# A helical minibinder against an XRE family regulator

A phenylalanine flanked by leucines and an isoleucine marks the C-terminal helix of the target, an XRE family transcriptional regulator from Eubacteriales. The sequence shown may be only one domain of the protein.

Target: MALQKNLADSMAAIRTERKKSLSEFAEELSISRSSLQDILKGKSNPTLSTVELIAKQLEVDPLMLLSCSKSEMHATVYLAHLLDWFQQLSIEQQQEFAAAVDTLFAILIGHKKEGKL

Starting binder: NELIEELSTPEGRRMLKVFRFNVRYYMPRYIERISSPEQKKNFRRLQSALMKLVDALIEIVEENQ

Predicted structure:
Amino acid sequence: MALQKNLADSMAAIRTERKKSLSEFAEELSISRSSLQDILKGKSNPTLSTVELIAKQLEVDPLMLLSCSKSEMHATVYLAHLLDWFQQLSIEQQQEFAAAVDTLFAILIGHKKEGKL
Amino acid sequence: NELIEELSTPEGRRMLKVFRFNVRYYMPRYIERISSPEQKKNFRRLQSALMKLVDALIEIVEENQ
């Protein structure tokens, strides 16, 4: 039940983000349109092998498809976009960005120690 | 602080934990596909920094319970 809903929500979020019609998405996944509809309605109980094939075609981790609600899957998709963007940076810019994230952590911990958070 | 308040909701806390899961388990698979050793090194640095940040955020949010 929960895994079927998580899978449905995750695939719906990916389809929306990639702006695919139901027919285009089914073709990309190499499954019938009716099978995709059953999955998206949360009524399908696909095999683990089927989930792995879907994950491979979507280029995502199968555990991600099964483990989160729709809103949480949006967070996963946005991380993938961040990583694609990070890959486009020069080596020096990548180092600067990682250091900036460390700076954010240091600021957050400083506020926590002062009781401001 | 509007960000902390949003993250403190039940949905926000779940989202933080999903983000932490993705940084811990999804990023290594992404990094495996990177051919450049220099880039891989920087991605691993980014992963380490993100883990520290999200762990701290989760701690703050859970302490505000």

All structures and binding effects here are computed, not measured.

The 65-residue binder lays helices 2 and 3 along the target, with helix 3 crossing that phenylalanine, F105. Replacements are always in the binder, and residues numbered above 65 belong to the target. Each candidate is compared with the parent, the best design so far.

## Q39->S, N42->S and R45->E

These helix 3 replacements are together predicted to diminish binding. S39 gains a hydrogen bond to Q94, but S42 loses those N42 makes to Q94 and the I91 backbone. E45, like R45, only grazes Q95 and A98. The shorter residue at 42 may be the cost, though it is not tested alone. The starting design remains the parent.

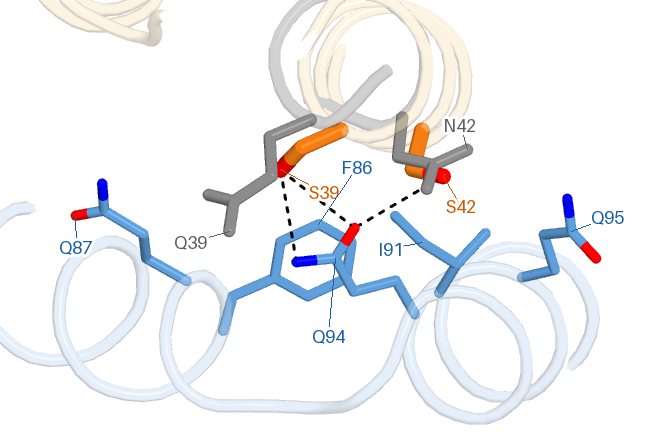
N42->S and Q39->S beside F86, Q87, I91, Q94 and Q95, with old side chains gray, new ones orange and target residues blue. Each close-up shows one of several predicted models, with close polar atoms joined by dashes; some don't hold up in repeat predictions, and the text doesn't count them.

## V18->T and A56->L

This pair is predicted to boost binding and becomes the parent. On helix 2, T18 adds A75 to valine's contact with E72. On helix 3, A56 reaches only F105, whereas leucine also meets L108, I109 and K112. Nearby, I60 leaves L108, and R45 gains a salt bridge to D102. Filling a hydrophobic patch plausibly helps, but the replacements share the credit.

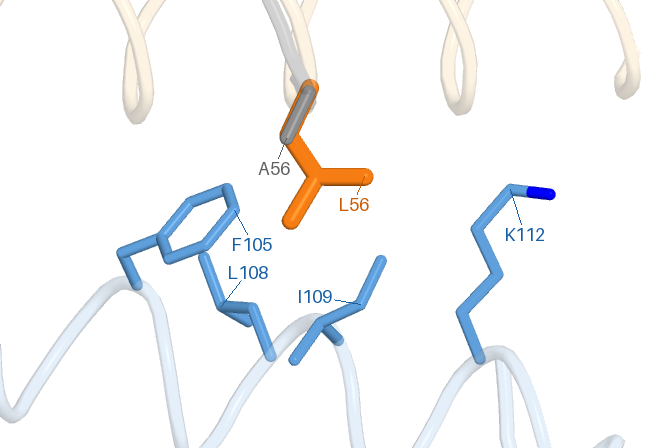
A56->L with target residues F105, L108, I109 and K112.

## E11->D

Shortening this helix 2 acid leaves predicted binding about the same. Either side chain merely brushes S71. A new salt bridge from R14 to E72 brings no evident benefit, and the parent keeps E11.

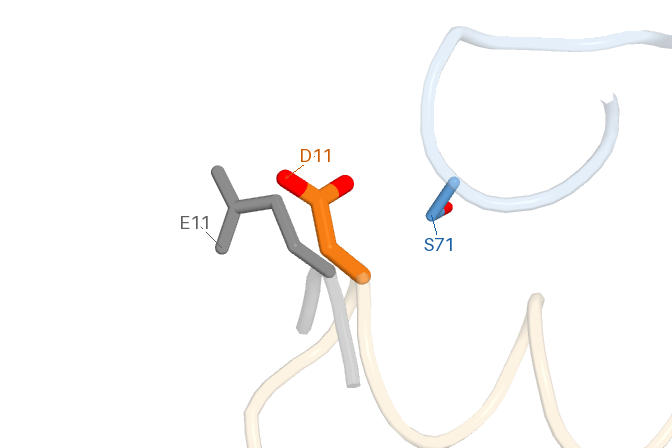
E11->D beside the target's S71.

## L56->M

Methionine at this helix 3 position is predicted to diminish binding. It retains F105 and L108 but loses I109 and K112, suggesting that branched leucine fills the patch better than a slender, flexible chain. L56 stays.

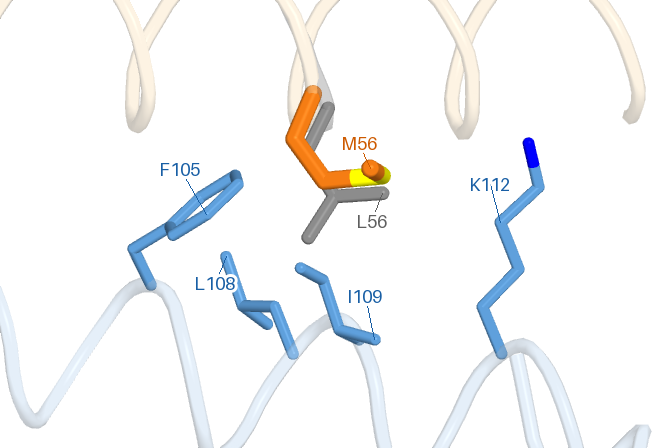
L56->M against F105, L108, I109 and K112 of the target.

## R14->E

Predicted binding holds steady with this charge reversal on helix 2. The parent's arginine only skims S69 and S71, while glutamate sits near the like-charged E72. Solvent may soften the repulsion at this edge. R14 is retained.

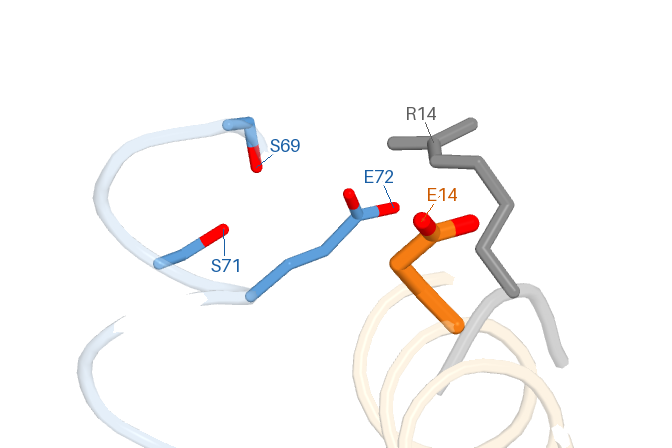
R14->E near target residues S69, S71 and E72.

## L46->A, L53->V and L57->M

Replacing these helix 3 leucines is predicted to diminish binding sharply, and the parent stands. Originally, L46 meets F86 and F97, L53 meets L104 and F105, and L57 meets L108. The new complex is too uncertain for its contacts to be read. Lost hydrophobic bulk at 46 and 53 is a plausible but untested cause.

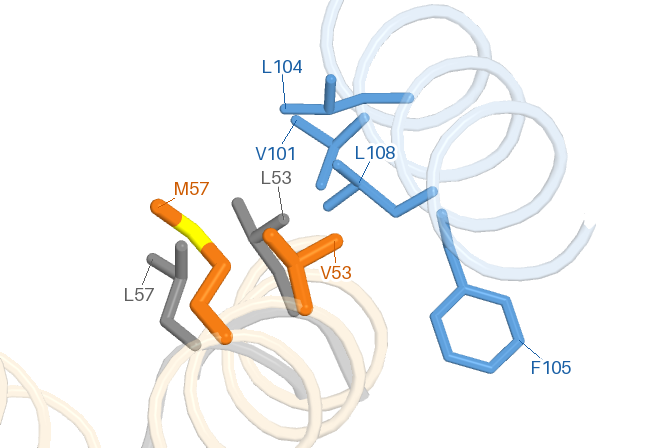
L53->V and L57->M with V101, L104, F105 and L108 of the target.

## R45->Y

Tyrosine here on helix 3 makes little difference to predicted binding. Both residues lie against A98 and A99, and a hydrogen bond to D102 replaces the salt bridge. The charge therefore seems dispensable, though R45 stays.

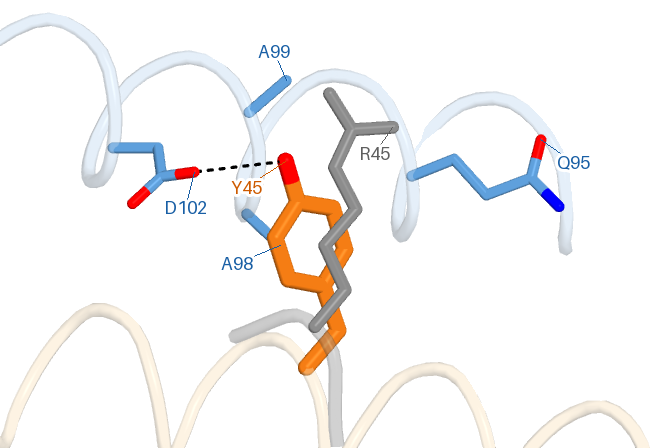
R45->Y beside the target's Q95, A98, A99 and D102.

## R14->A

Trimming this helix 2 arginine has no clear effect on predicted binding. Its glancing contacts with S69 and S71 disappear, supporting the view that it contributes little. The parent is unchanged.

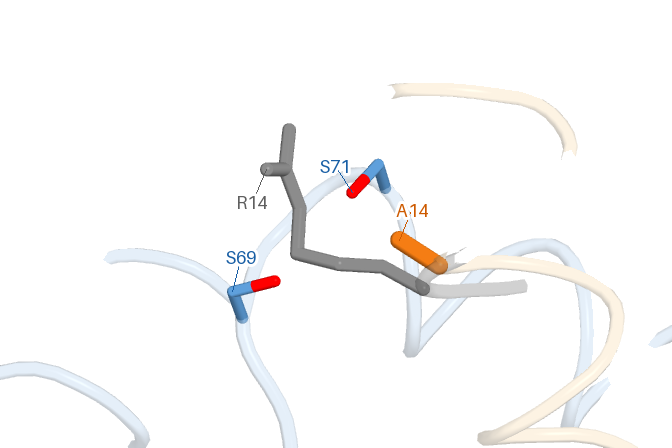
R14->A near target residues S69 and S71.

## E38->Q

Predicted binding is essentially unchanged when this helix 3 acid becomes an amide. Glutamate rests against I91 and glutamine touches it more lightly, so neither charge nor close contact appears important. E38 remains.

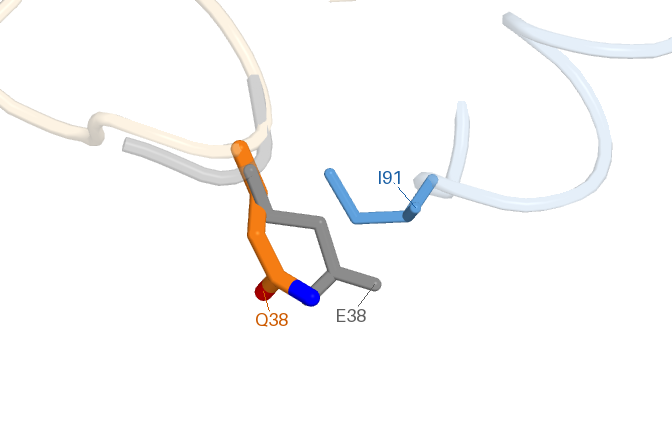
E38->Q next to the target's I91.

## F43->N

This helix 3 replacement is predicted to diminish binding and is dropped. Phenylalanine lies against L83, F86 and Q87. Asparagine keeps F86 and hydrogen-bonds to Q87 but loses L83, while the binder's Y30 loses hydrogen bonds to Q87 and the D84 backbone. The ring probably both covers hydrophobic surface and helps position Y30.

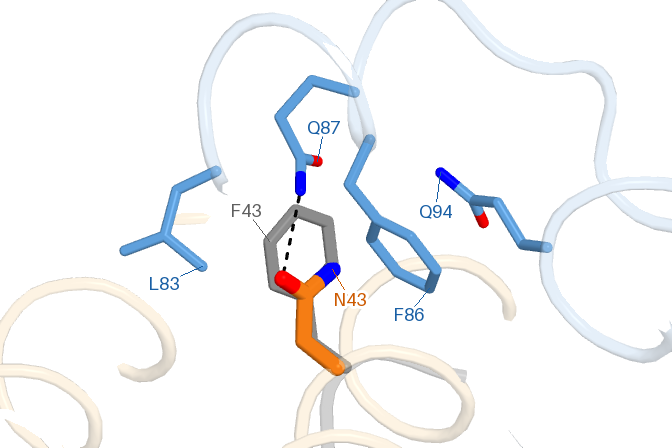
F43->N among target residues L83, F86, Q87 and Q94.

## L3->I, M15->F and F21->R

Together these are predicted to boost binding, and all pass into the new parent. Position 3 on helix 1 and position 21 on helix 2 lack lasting target contacts before and after. On helix 2, M15 touches S71, whereas F15 reaches H74, A75 and Y78. Aromatic packing is the likeliest explanation, although indirect effects of the other replacements are possible.

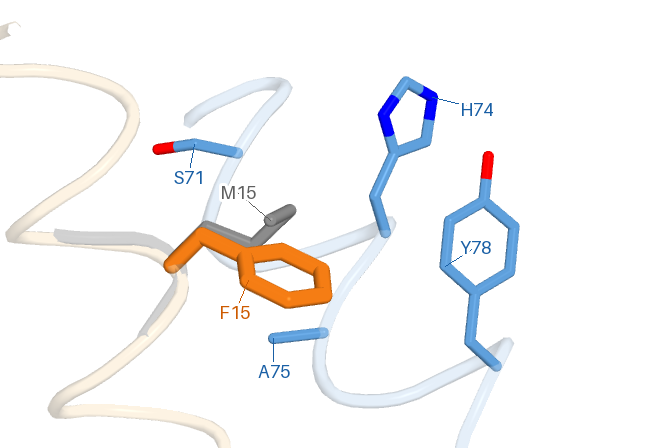
M15->F with S71, H74, A75 and Y78 of the target.

## L57->Y

A larger ring here on helix 3 leaves predicted binding level. Tyrosine meets L108 just as leucine does and finds no further partner. The parent keeps L57.

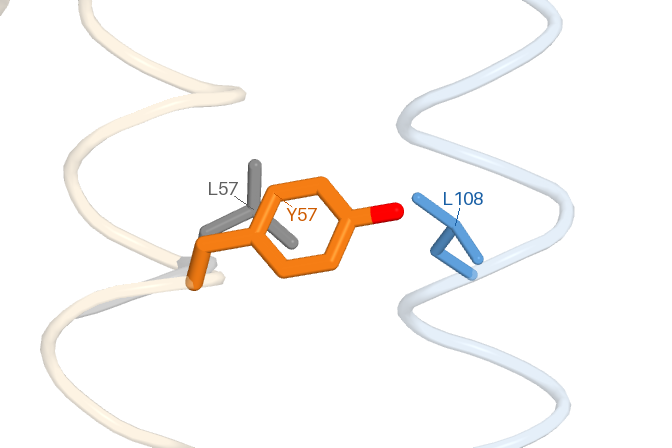
L57->Y beside the target's L108.

## N1->S

Serine at the binder's N-terminus is predicted to boost binding and is carried forward. Asparagine grazes K116 and L117, while serine has no persistent target contact. Elsewhere, L53 gains V101, but the contacts do not clearly explain the improvement.

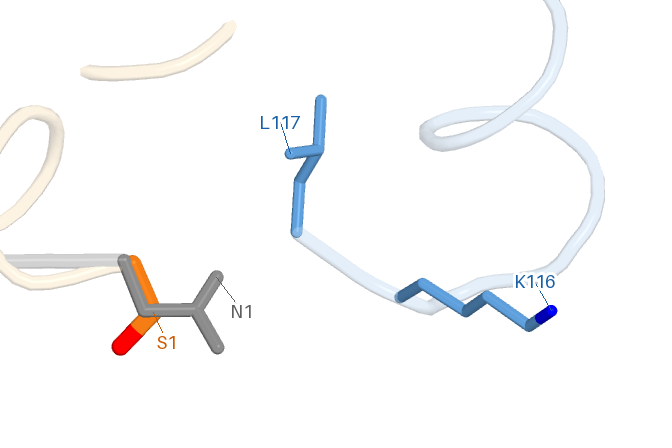
N1->S with target residues K116 and L117.

## E11->D

In the updated parent, this helix 2 replacement is again neutral for predicted binding. A hydrogen bond to S71 involving the backbone succeeds a faint contact, with no apparent gain. E11 stays.

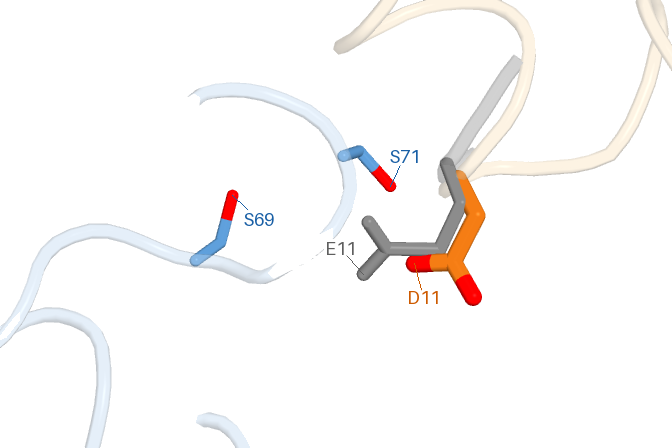
E11->D near the target's S69 and S71.

## F15->Y and L56->N

A large drop sets this pair apart: it is predicted to diminish binding severely. On helix 2, Y15 keeps A75 but loses S71, H74 and Y78. On helix 3, N56 keeps only F105, and nearby L53 loses V101 and F105. Added polarity probably suits these patches poorly, though the two effects cannot be separated. Neither replacement is kept.

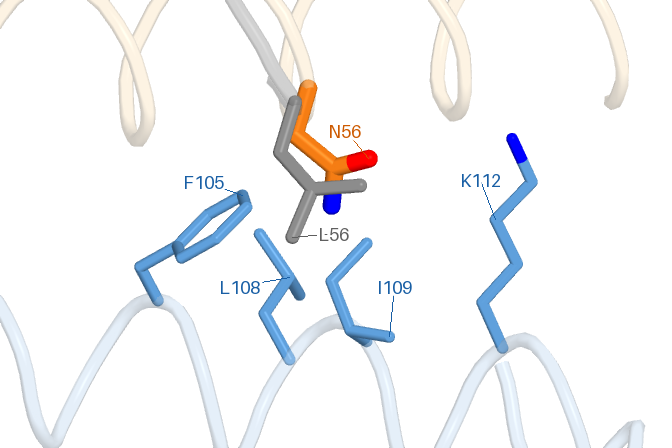
L56->N against target residues F105, L108, I109 and K112.

## Q39->L and K52->Y

These helix 3 replacements are predicted to diminish binding greatly and are set aside. In the parent, Q39 skims Q87, I91 and Q94, while K52 lies against F105 and forms a salt bridge with D102. Tyrosine cannot supply that charge, but the candidate has no reliable modelled placement, so the cause remains uncertain.

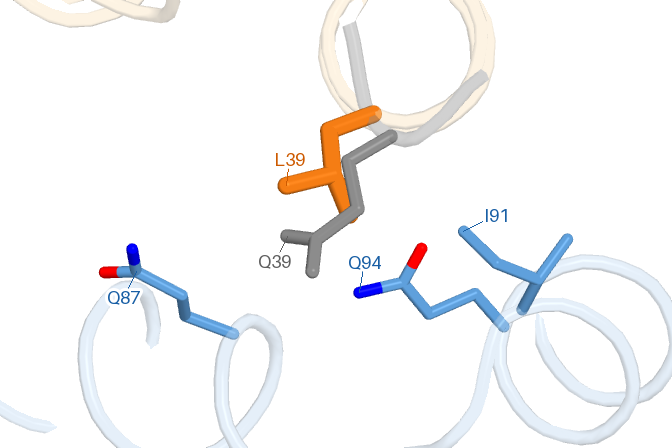
Q39->L with the target's Q87, I91 and Q94.

## L57->K

Lysine at this helix 3 position is predicted to diminish binding. Leucine's light contact with L108 vanishes, and L53 loses V101. Since tyrosine is tolerated, the position seems to prefer an uncharged, largely hydrophobic residue. L57 is retained.

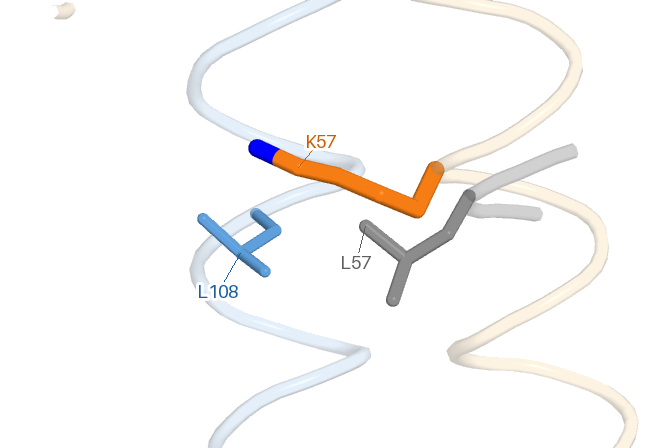
L57->K beside target residue L108.

## T18->N and E38->V

This combination is predicted to diminish binding, so the parent stands. On helix 2, N18 keeps E72 but loses A75, and neighbouring F15 loses H74. On helix 3, valine touches I91 as glutamate does. The contacts point toward position 18, although valine's weaker helix propensity could also contribute.

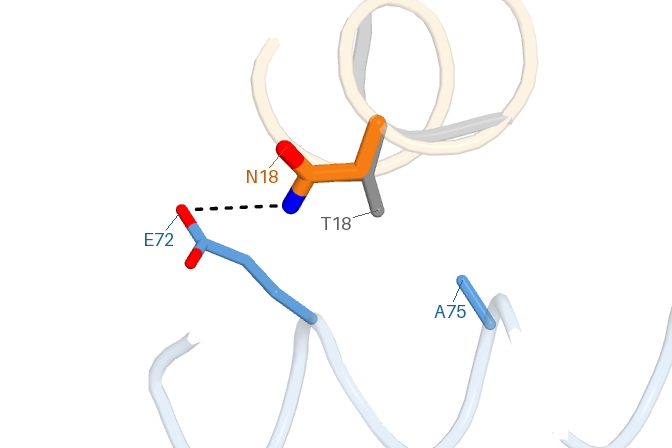
T18->N near the target's E72 and A75, with the old binder laid onto the new pose.

## The resulting design

The best design carries N1->S, L3->I, M15->F, V18->T, F21->R and A56->L. Together they are predicted to boost binding greatly over the start, with a confidently modelled interface.

Final binder: SEIIEELSTPEGRRFLKTFRRNVRYYMPRYIERISSPEQKKNFRRLQSALMKLVDLLIEIVEENQ

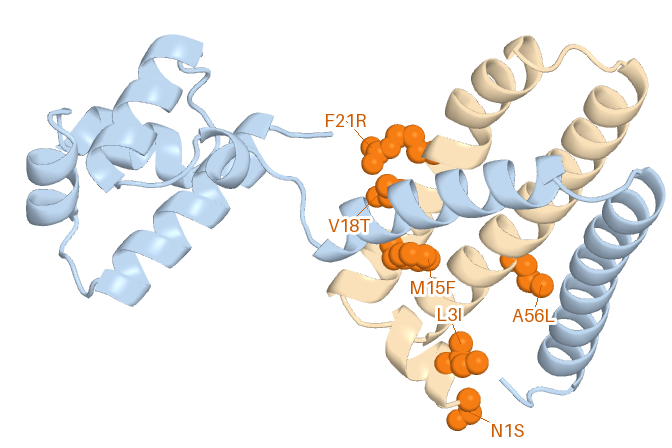
The whole final complex, with the target pale blue, the binder pale orange and side chains that differ from the start as orange spheres.

## What this target wants from a binder

The predictions favor hydrophobic coverage along both contacting helices. The best-supported choices are leucine at 56, against F105, L108, I109 and K112, and phenylalanine at 43, against L83, F86 and Q87. Phenylalanine at 15 and threonine at 18 appear to suit the surface around A75, and L46 and L53 span the stretch from F86 to F105, though these are tested only in combinations. F19, V23, Y26 and M27 cover L79 and L83 and are never varied.

Polar contacts in the final model accompany this core: N22 with T76, Y30 with D84 and Q87, N42 with Q94, K52 with D102, and E59 and E63 with K112. These are reasonable to preserve, although their individual value is unknown. Positions 11, 14, 38 and 45 tolerate the single replacements tried.

The predictions argue against a small polar residue at 43, methionine at 56 and lysine at 57. They also discourage adding polarity at 15 and 56 together, replacing the leucines at 46, 53 and 57 at once, or pairing L39 with Y52. On this surface, a new hydrogen bond does not appear to repay lost hydrophobic packing.